The starting design is a 64-residue minibinder whose two helices lie against 7,8-dihydroneopterin aldolase from Lactobacillales. Every structure and effect described here comes from prediction, and no binding has been measured.

Target sequence: MGKIKLNNMQFHTYNGVLVEEKKIGQRIQIDVEIQYPIETQVHDDDLTTTISYADVYDDVANFVNEFNFNLIESVANGLLQLLLAKYPMAEAMTVRIRKVGVPIAGIFDNMEIEVSGVNQHDTK

Starting binder: GHEDEESEEEMEQLIKVLARLMRRMIRKEMKRHGKSGEGKEEIKAMEKRFREVLERLMREAEEQ

In silico complex, binder last:
């Protein structure tokens, strides 16, 4: 079982509950991990036998830019559900979203939400 | 409660955004592959998966 990873996709958003988040905006960082059997499915150097990370990036960007969220948990869950449904050949996915520059004490680099899910394959 | 209203609003917006994006994705697939038999079956399957996601989220919103 292999993984396809899109690491640290960065977006500037004007969402959230705080006035500063809505006026100045904030940076979020997104990772997507896709569990896909690369070793058994990808062959003949053929793009149709893999998942296009460029398409996945576009899906992420479109969702983030169009969803007016207050909670990054909602973004993570919504994005996970969208990607699992669009890419049924993926066995599982993990979405991680980080807020950068959280105004708390300043003793950590960021906060991160992680959600994971699986695509159900008919096993009967 | 007031907290329920904020959660319901965010869930409602999520469903609307997902529906819009999913329709756009279906239209793109129809342009790429919509005339072949295999393409039509793939698009039909994708529509079903998208519908199931939206229906699940709508049920969750109603339960709150």
């Amino acid at each position: 079982m292999g993984k396809i990873k899109l690491n640290n996709m960065q977006f500037h958003t004007y969402n959230g509950v705080l006035v500063e988040e809505k006026k100045i905006g904030q940076r979020i960082q997104i990772d997507v991990e896709i569990q896909y059997p690369i070793e058994t499915q990808v062959h003949d150097d053929d793009l149709t036998t893999t998942i296009s990370y460029a398409d996945v990036y576009d899906d992420v960007a479109n969702f983030v830019n169009e969803f007016n969220f207050n909670l990054i948990e909602s973004v993570a869950n919504g994005l996970l559900q969208l990607l699992l449904a669009k890419y049924p050949m993926a066995e599982a996915m993990t979405v991680r979203i980080r807020k950068v520059g959280v105004p708390i004490a300043g003793i950590f680099d960021n906060m991160e939400i992680e959600v994971s899910g699986v695509n159900q394959h008919d096993t009967k | 409660g007031h907290e329920d209203e904020e959660s319901e609003e965010e869930m409602e917006q999520l469903i609307k955004v997902l529906a819009r994006l999913m329709r756009r994705m279906i239209r793109k697939e129809m342009k790429r592959h919509g005339k072949s038999g295999e393409g039509k079956e793939e698009i039909k399957a994708m529509e079903k998966r998208f519908r199931e996601v939206l229906e699940r989220l709508m049920r969750e919103a109603e339960e709150q």

The first helix makes most of the contacts. Its L14, L18, L21, M22 and M25 cover a largely nonpolar target patch around F63, F67 and L82. Binder E10 hydrogen-bonds to the target backbone at N70 and L71, while binder R20 and R24 form salt bridges with target E66. The second helix meets target Q81, A85 and K86. Each mutant is compared with its parent, the best design so far, and all replacements are in the binder.

## Positions 10, 18 and 50

What happens when E10M, L18V and F50Y come together? The mutant is predicted to impair binding severely. Methionine cannot make glutamate's hydrogen bonds to the target's N70–L71 backbone and S74, and the shorter valine only grazes target F63 and L82. Y50 still rests on target A85 and K86, though that does not prove it harmless.

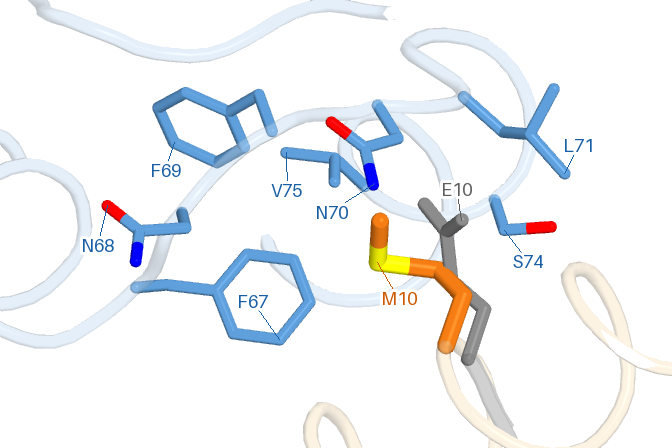
E10M beside target N70, L71 and S74, with the old side chain gray, the new one orange and target residues blue. Here and below, any dashes link polar atoms that lie close in one sampled model; a bond that most other predictions lack is treated as absent in the text.

## Positions 18, 21 and 22

How does the first helix take L18V, L21Y and M22N? The set is computed to be highly unfavorable, and the mutant has no reliable placement. The original residues cover target N62, F63 and L82. Shrinking one, enlarging another and making the third polar probably spoils that nonpolar fit.

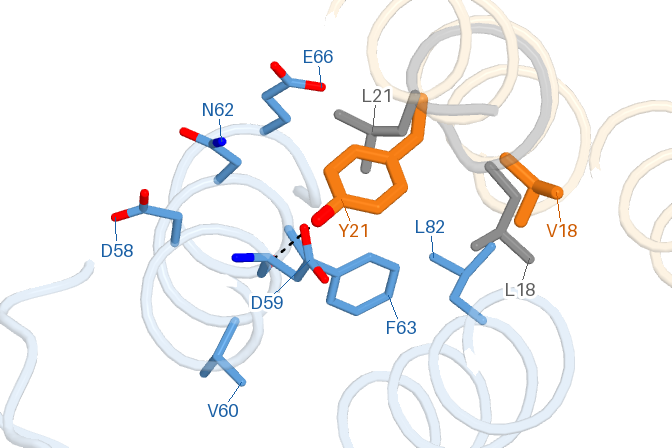
L21Y and L18V near target N62, F63 and L82.

## Positions 17 and 18

What of V17A with L18R? Predicted binding is greatly impaired, again without a trustworthy pose. Alanine offers less surface where valine touched target E66 and F67, and arginine brings a charge to the spot between target F63 and L82, where burying it would likely be costly.

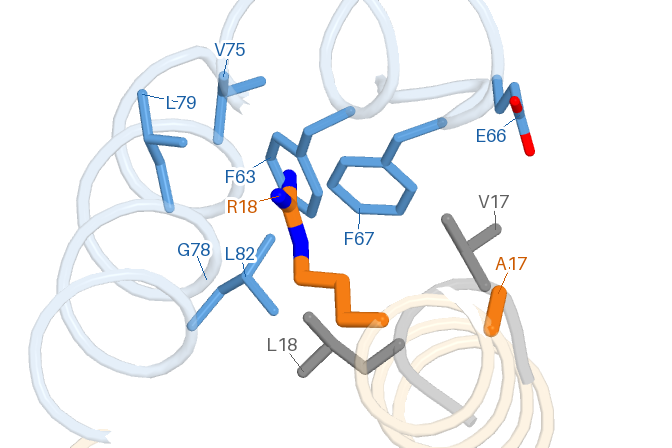
L18R and V17A, laid onto the parent's pose, with target F63, E66, F67 and L82.

## Positions 18 and 49

Does the aromatic pair L18F and R49F suit this surface? It is computed to be strongly unfavorable, leaving the binder's position uncertain. A ring may be too bulky against target F63 and L82, and phenylalanine cannot replace arginine's hydrogen bond to the backbone of target A85.

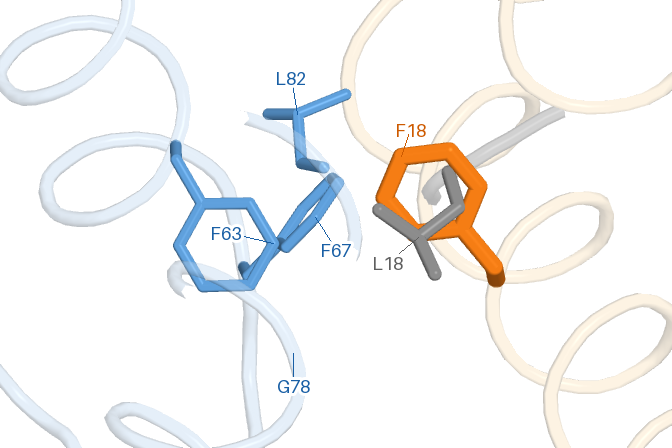
L18F among target F63, F67, G78 and L82.

## Positions 13 and 50

And Q13F with F50Y? These are predicted to impair binding heavily, which the contacts do not explain. F13 keeps target F67 and adds N68, while Y50 stays on target A85 and K86. F50Y has now appeared in two poor mutants, but never alone.

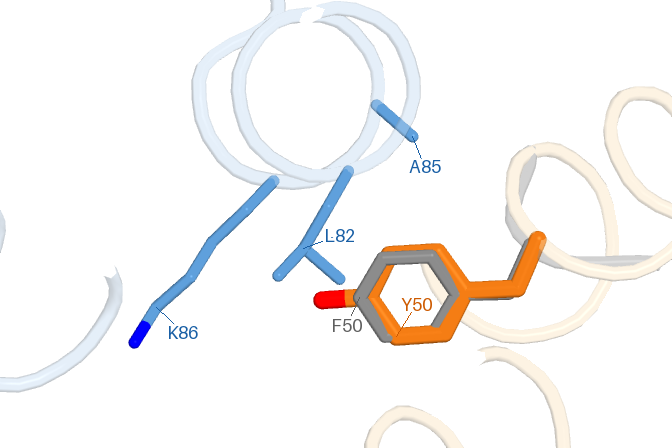
F50Y next to target L82, A85 and K86.

## Positions 6 and 57

What do E6L and L57F bring? The pair is predicted to improve binding and becomes the parent. Neither position touched the target steadily before; now L6 lies on target S74 and V75, and F57 on target G78 and Q81. Binder R32 also gains a salt bridge with target D55. The added nonpolar coverage seems to outweigh a loosening of binder E10, which loses its bond to the backbone of target L71.

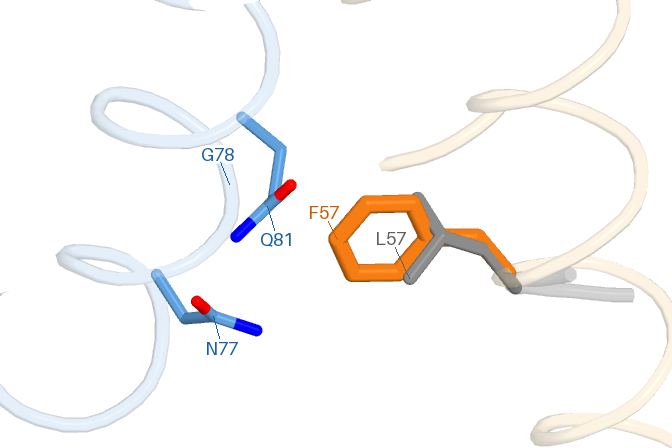
L57F beside target N77, G78 and Q81.

## Positions 7, 10 and 38

How does this parent respond to S7Y, E10D and E38K? The combination is computed to be favorable, and all three are carried forward. Y7 packs against target L71, where serine made no steady contact. D10 replaces a barely engaged glutamate, hydrogen-bonding to the target's N70–L71 backbone and the side chains of N70 and S74. Binder L6 shifts from target S74 to target V17 and N70, while K38 only brushes target D46. A firmer hold on the N70 loop is a plausible cause, though no single replacement can take the credit.

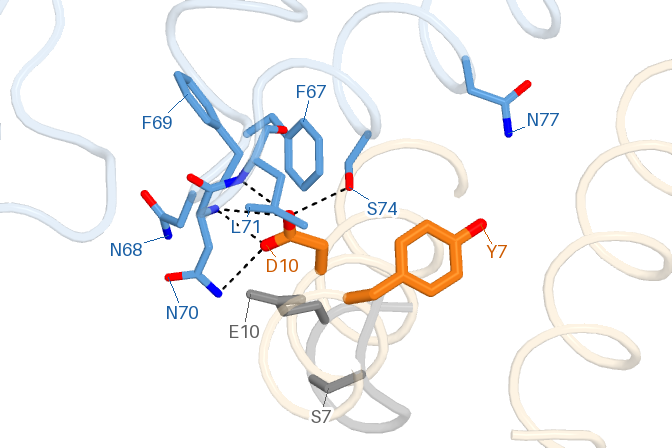
E10D and S7Y at target F69, N70, L71 and S74.

## Positions 10 and 24

Where do D10S and R24K lead? They are predicted to impair binding. Serine, short and uncharged, gives up aspartate's hydrogen bonds, and binder L6 also loses target V17 and N70. Lysine keeps arginine's charge but not its salt bridge with target E66. Either polar loss could matter.

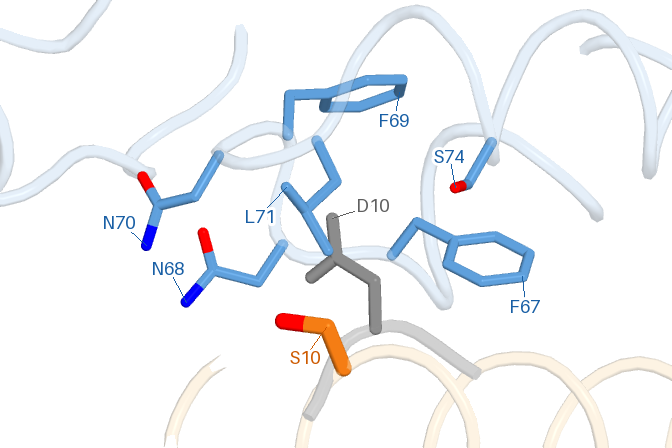
D10S near target N70, L71 and S74.

## Positions 3, 37 and 46

What follows from E3A, G37E and M46Q? Predicted binding is essentially unchanged, so the parent stays. Q46 trades methionine's packing on target L47 for a hydrogen bond to the backbone of target A85. Position 3 still just skims target L71, position 37 stays out of contact, and the salt bridge from binder R32 to target D55 disappears.

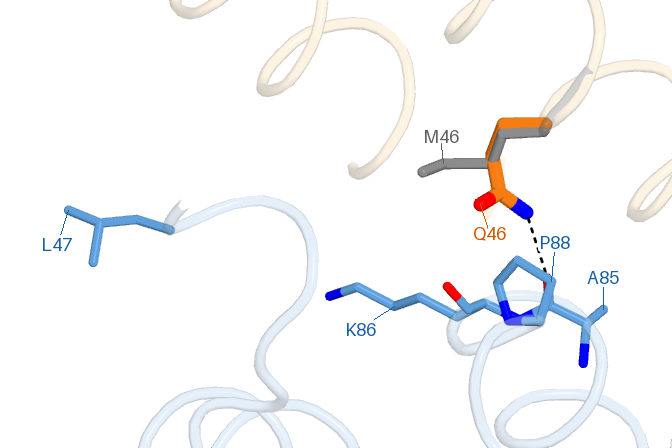
M46Q with target L47, A85 and K86.

## Positions 13 and 46

Does M46Q behave differently alongside Q13S? This mutant is also computed to be neutral. Q46 makes the same trade, and serine still touches target F67, suggesting that position 13 does not need glutamine's length.

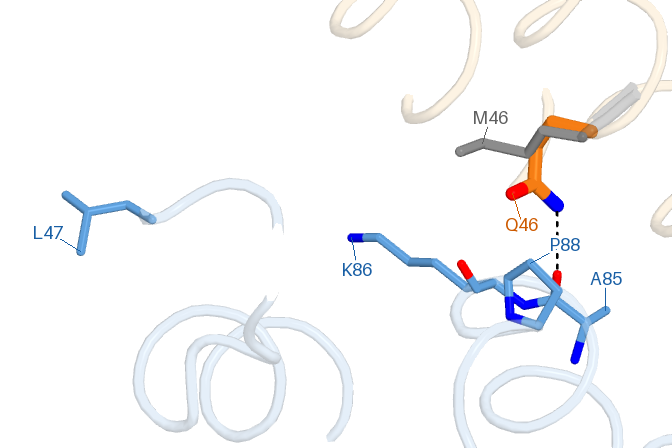
M46Q among target L47, A85 and P88.

## Positions 46 and 61

Suppose M46Q is paired with A61L? Again the predicted change is negligible. Position 61 has no steady target contact with either side chain, so this is the clearest view of M46Q: bonding to target A85 seems worth about as much as packing on target L47.

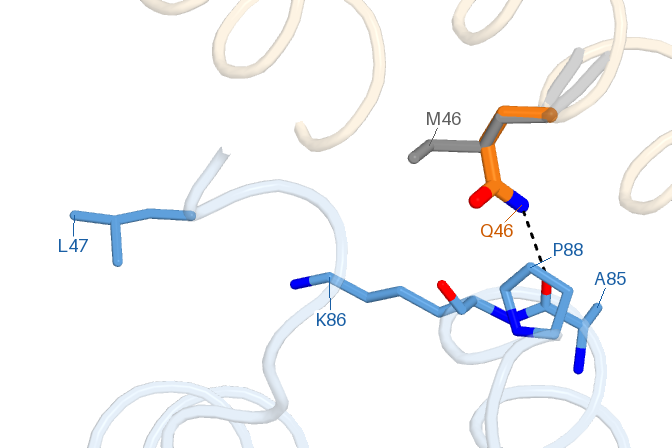
M46Q near target L47 and A85.

## Positions 26 and 29

What is the effect of I26L and E29R? Computed binding stays level. Position 26 remains off the interface, and R29 leaves target L47 for a faint touch on target K86. Glutamate's contact there appears dispensable.

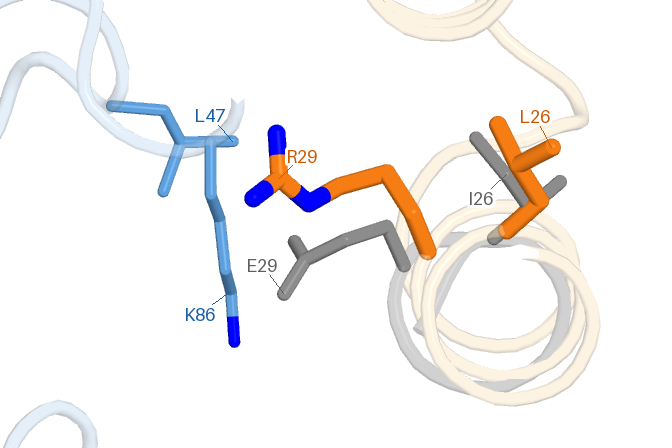
E29R and I26L, with target L47 and K86.

## Positions 27 and 56

How about R27E with R56N? No appreciable change is predicted. The charge reversal at 27 lies away from the target. The shorter N56 loses arginine's hydrogen bond to target Q81, perhaps cheaply because water can take its place.

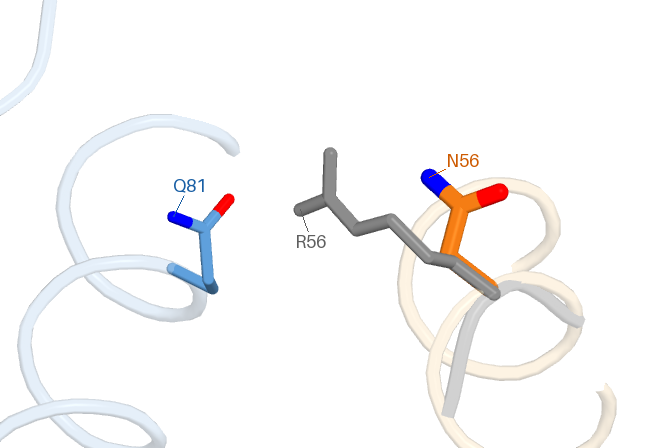
R56N and target Q81.

## Positions 9, 21 and 49

What comes of E9N, L21F and R49P? A large impairment of binding is predicted. F21 reaches target L82, but binder M22 loses that contact and binder L18 loses target F63, as though the ring crowds its neighbors. N9 drops the hydrogen bond to target N70. P49 drops the one to the backbone of target A85, and proline may also distort the second helix.

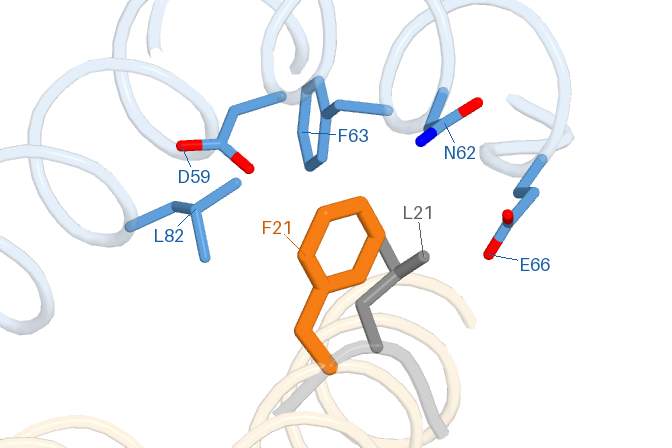
L21F against target N62, F63 and L82.

## Positions 14, 18 and 33

How do L14F, L18I and H33I fare? Together they are computed to be very unfavorable. F14 keeps leucine's target partners F63, F67 and G78, but I18 loses target F63, and I33 gives up histidine's packing on target D45 and L47. Isoleucine differs from leucine only in its branching, so shape may matter at 18, although the other replacements could contribute.

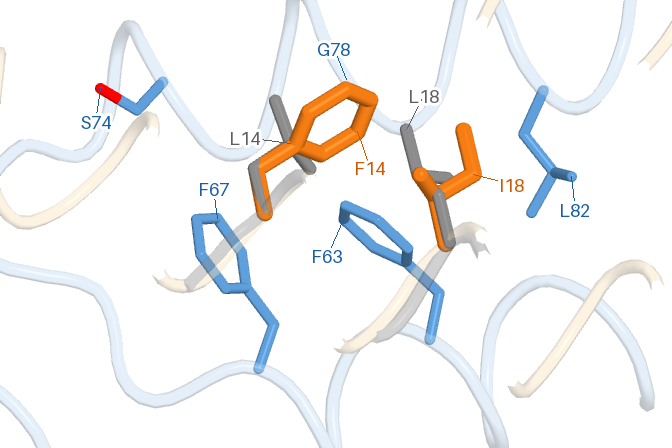
L14F and L18I near target F63, F67, G78 and L82.

## Positions 42 and 55

What does shortening two acids, E42D and E55D, do? The computed effect is neutral. D42 loses the hydrogen bond to target T48 but still packs on target L47 and T48, close to the like charge of target D46. Binder position 55 makes no steady contact either way.

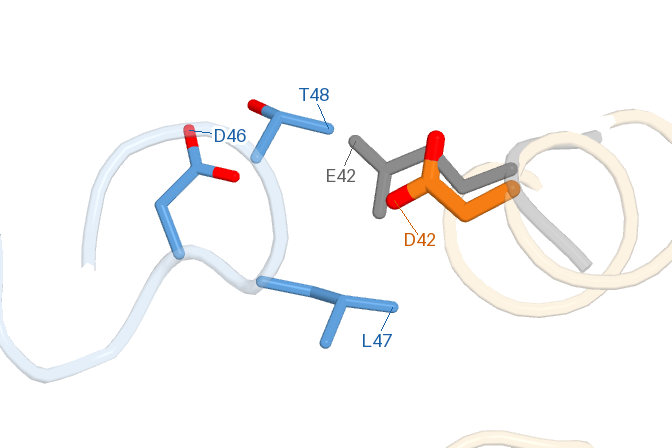
E42D beside target D46, L47 and T48.

## Positions 32 and 42

And if the replacements are R32F and E42R? Binding is predicted to remain much the same. R42 removes the like-charge pairing with target D46 but hardly touches target T48, and F32 forfeits the salt bridge with target D55. These effects may cancel, or each may be small.

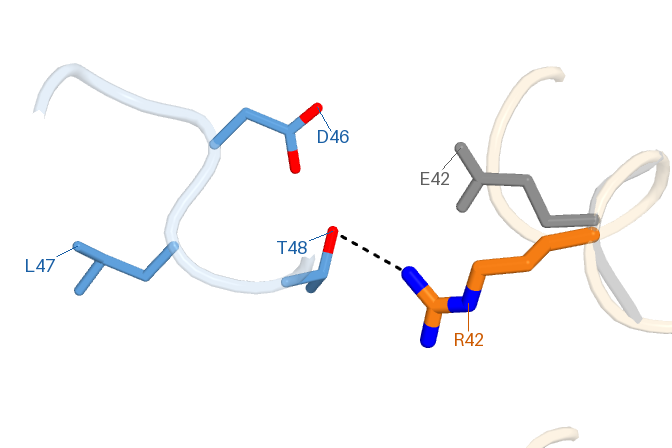
E42R with target D46, L47 and T48.

## Positions 10, 33 and 42

What do D10E, H33R and E42Y amount to? The mutant is computed to be on a par with its parent. Here glutamate makes the same hydrogen bonds as aspartate, so either acid seems to serve, although binder L6 and E9 lose their bonds to target N70. R33 leaves target D45 and L47, and Y42 packs only on target T48.

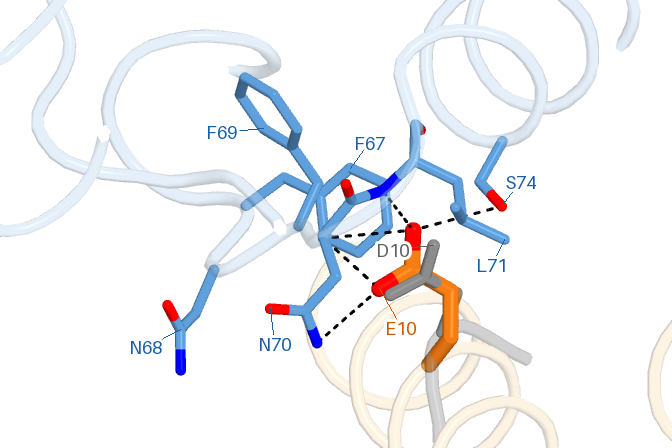
D10E at target F69, N70, L71 and S74.

## What the target wants

The best design overall carries E6L, S7Y, E10D, E38K and L57F. It is predicted to improve binding over the start, with a confidently modelled interface.

Final binder: GHEDELYEEDMEQLIKVLARLMRRMIRKEMKRHGKSGKGKEEIKAMEKRFREVLERFMREAEEQ

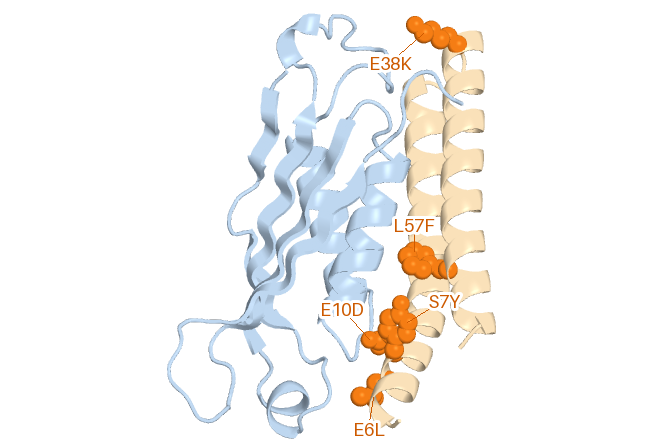
The final complex, with the target pale blue, the binder pale orange and the side chains that differ from the start as orange spheres.

The predictions favor a close-fitting aliphatic face, binder L14, V17, L18, L21, M22 and M25, over target F63, F67 and L82. Every mutant that changed L18 or L21 fared much worse, though always with other replacements present. They also favor an acid at binder position 10 to hydrogen-bond with the target's N70–L71 backbone and S74. Coverage extends through binder L6 and Y7 near that loop and F57 over target G78 and Q81, gains seen only in combination.

Binder R20 and R24 opposite target E66, R49 at the backbone of target A85, and F50 are sensible to keep, though none was tested alone. Binder positions 29, 32, 33, 42, 46 and 56 appear tolerant. The predictions argue against adding charge, polarity or bulky rings to the central face, shrinking its leucines, removing the acid at 10, or putting proline at 49.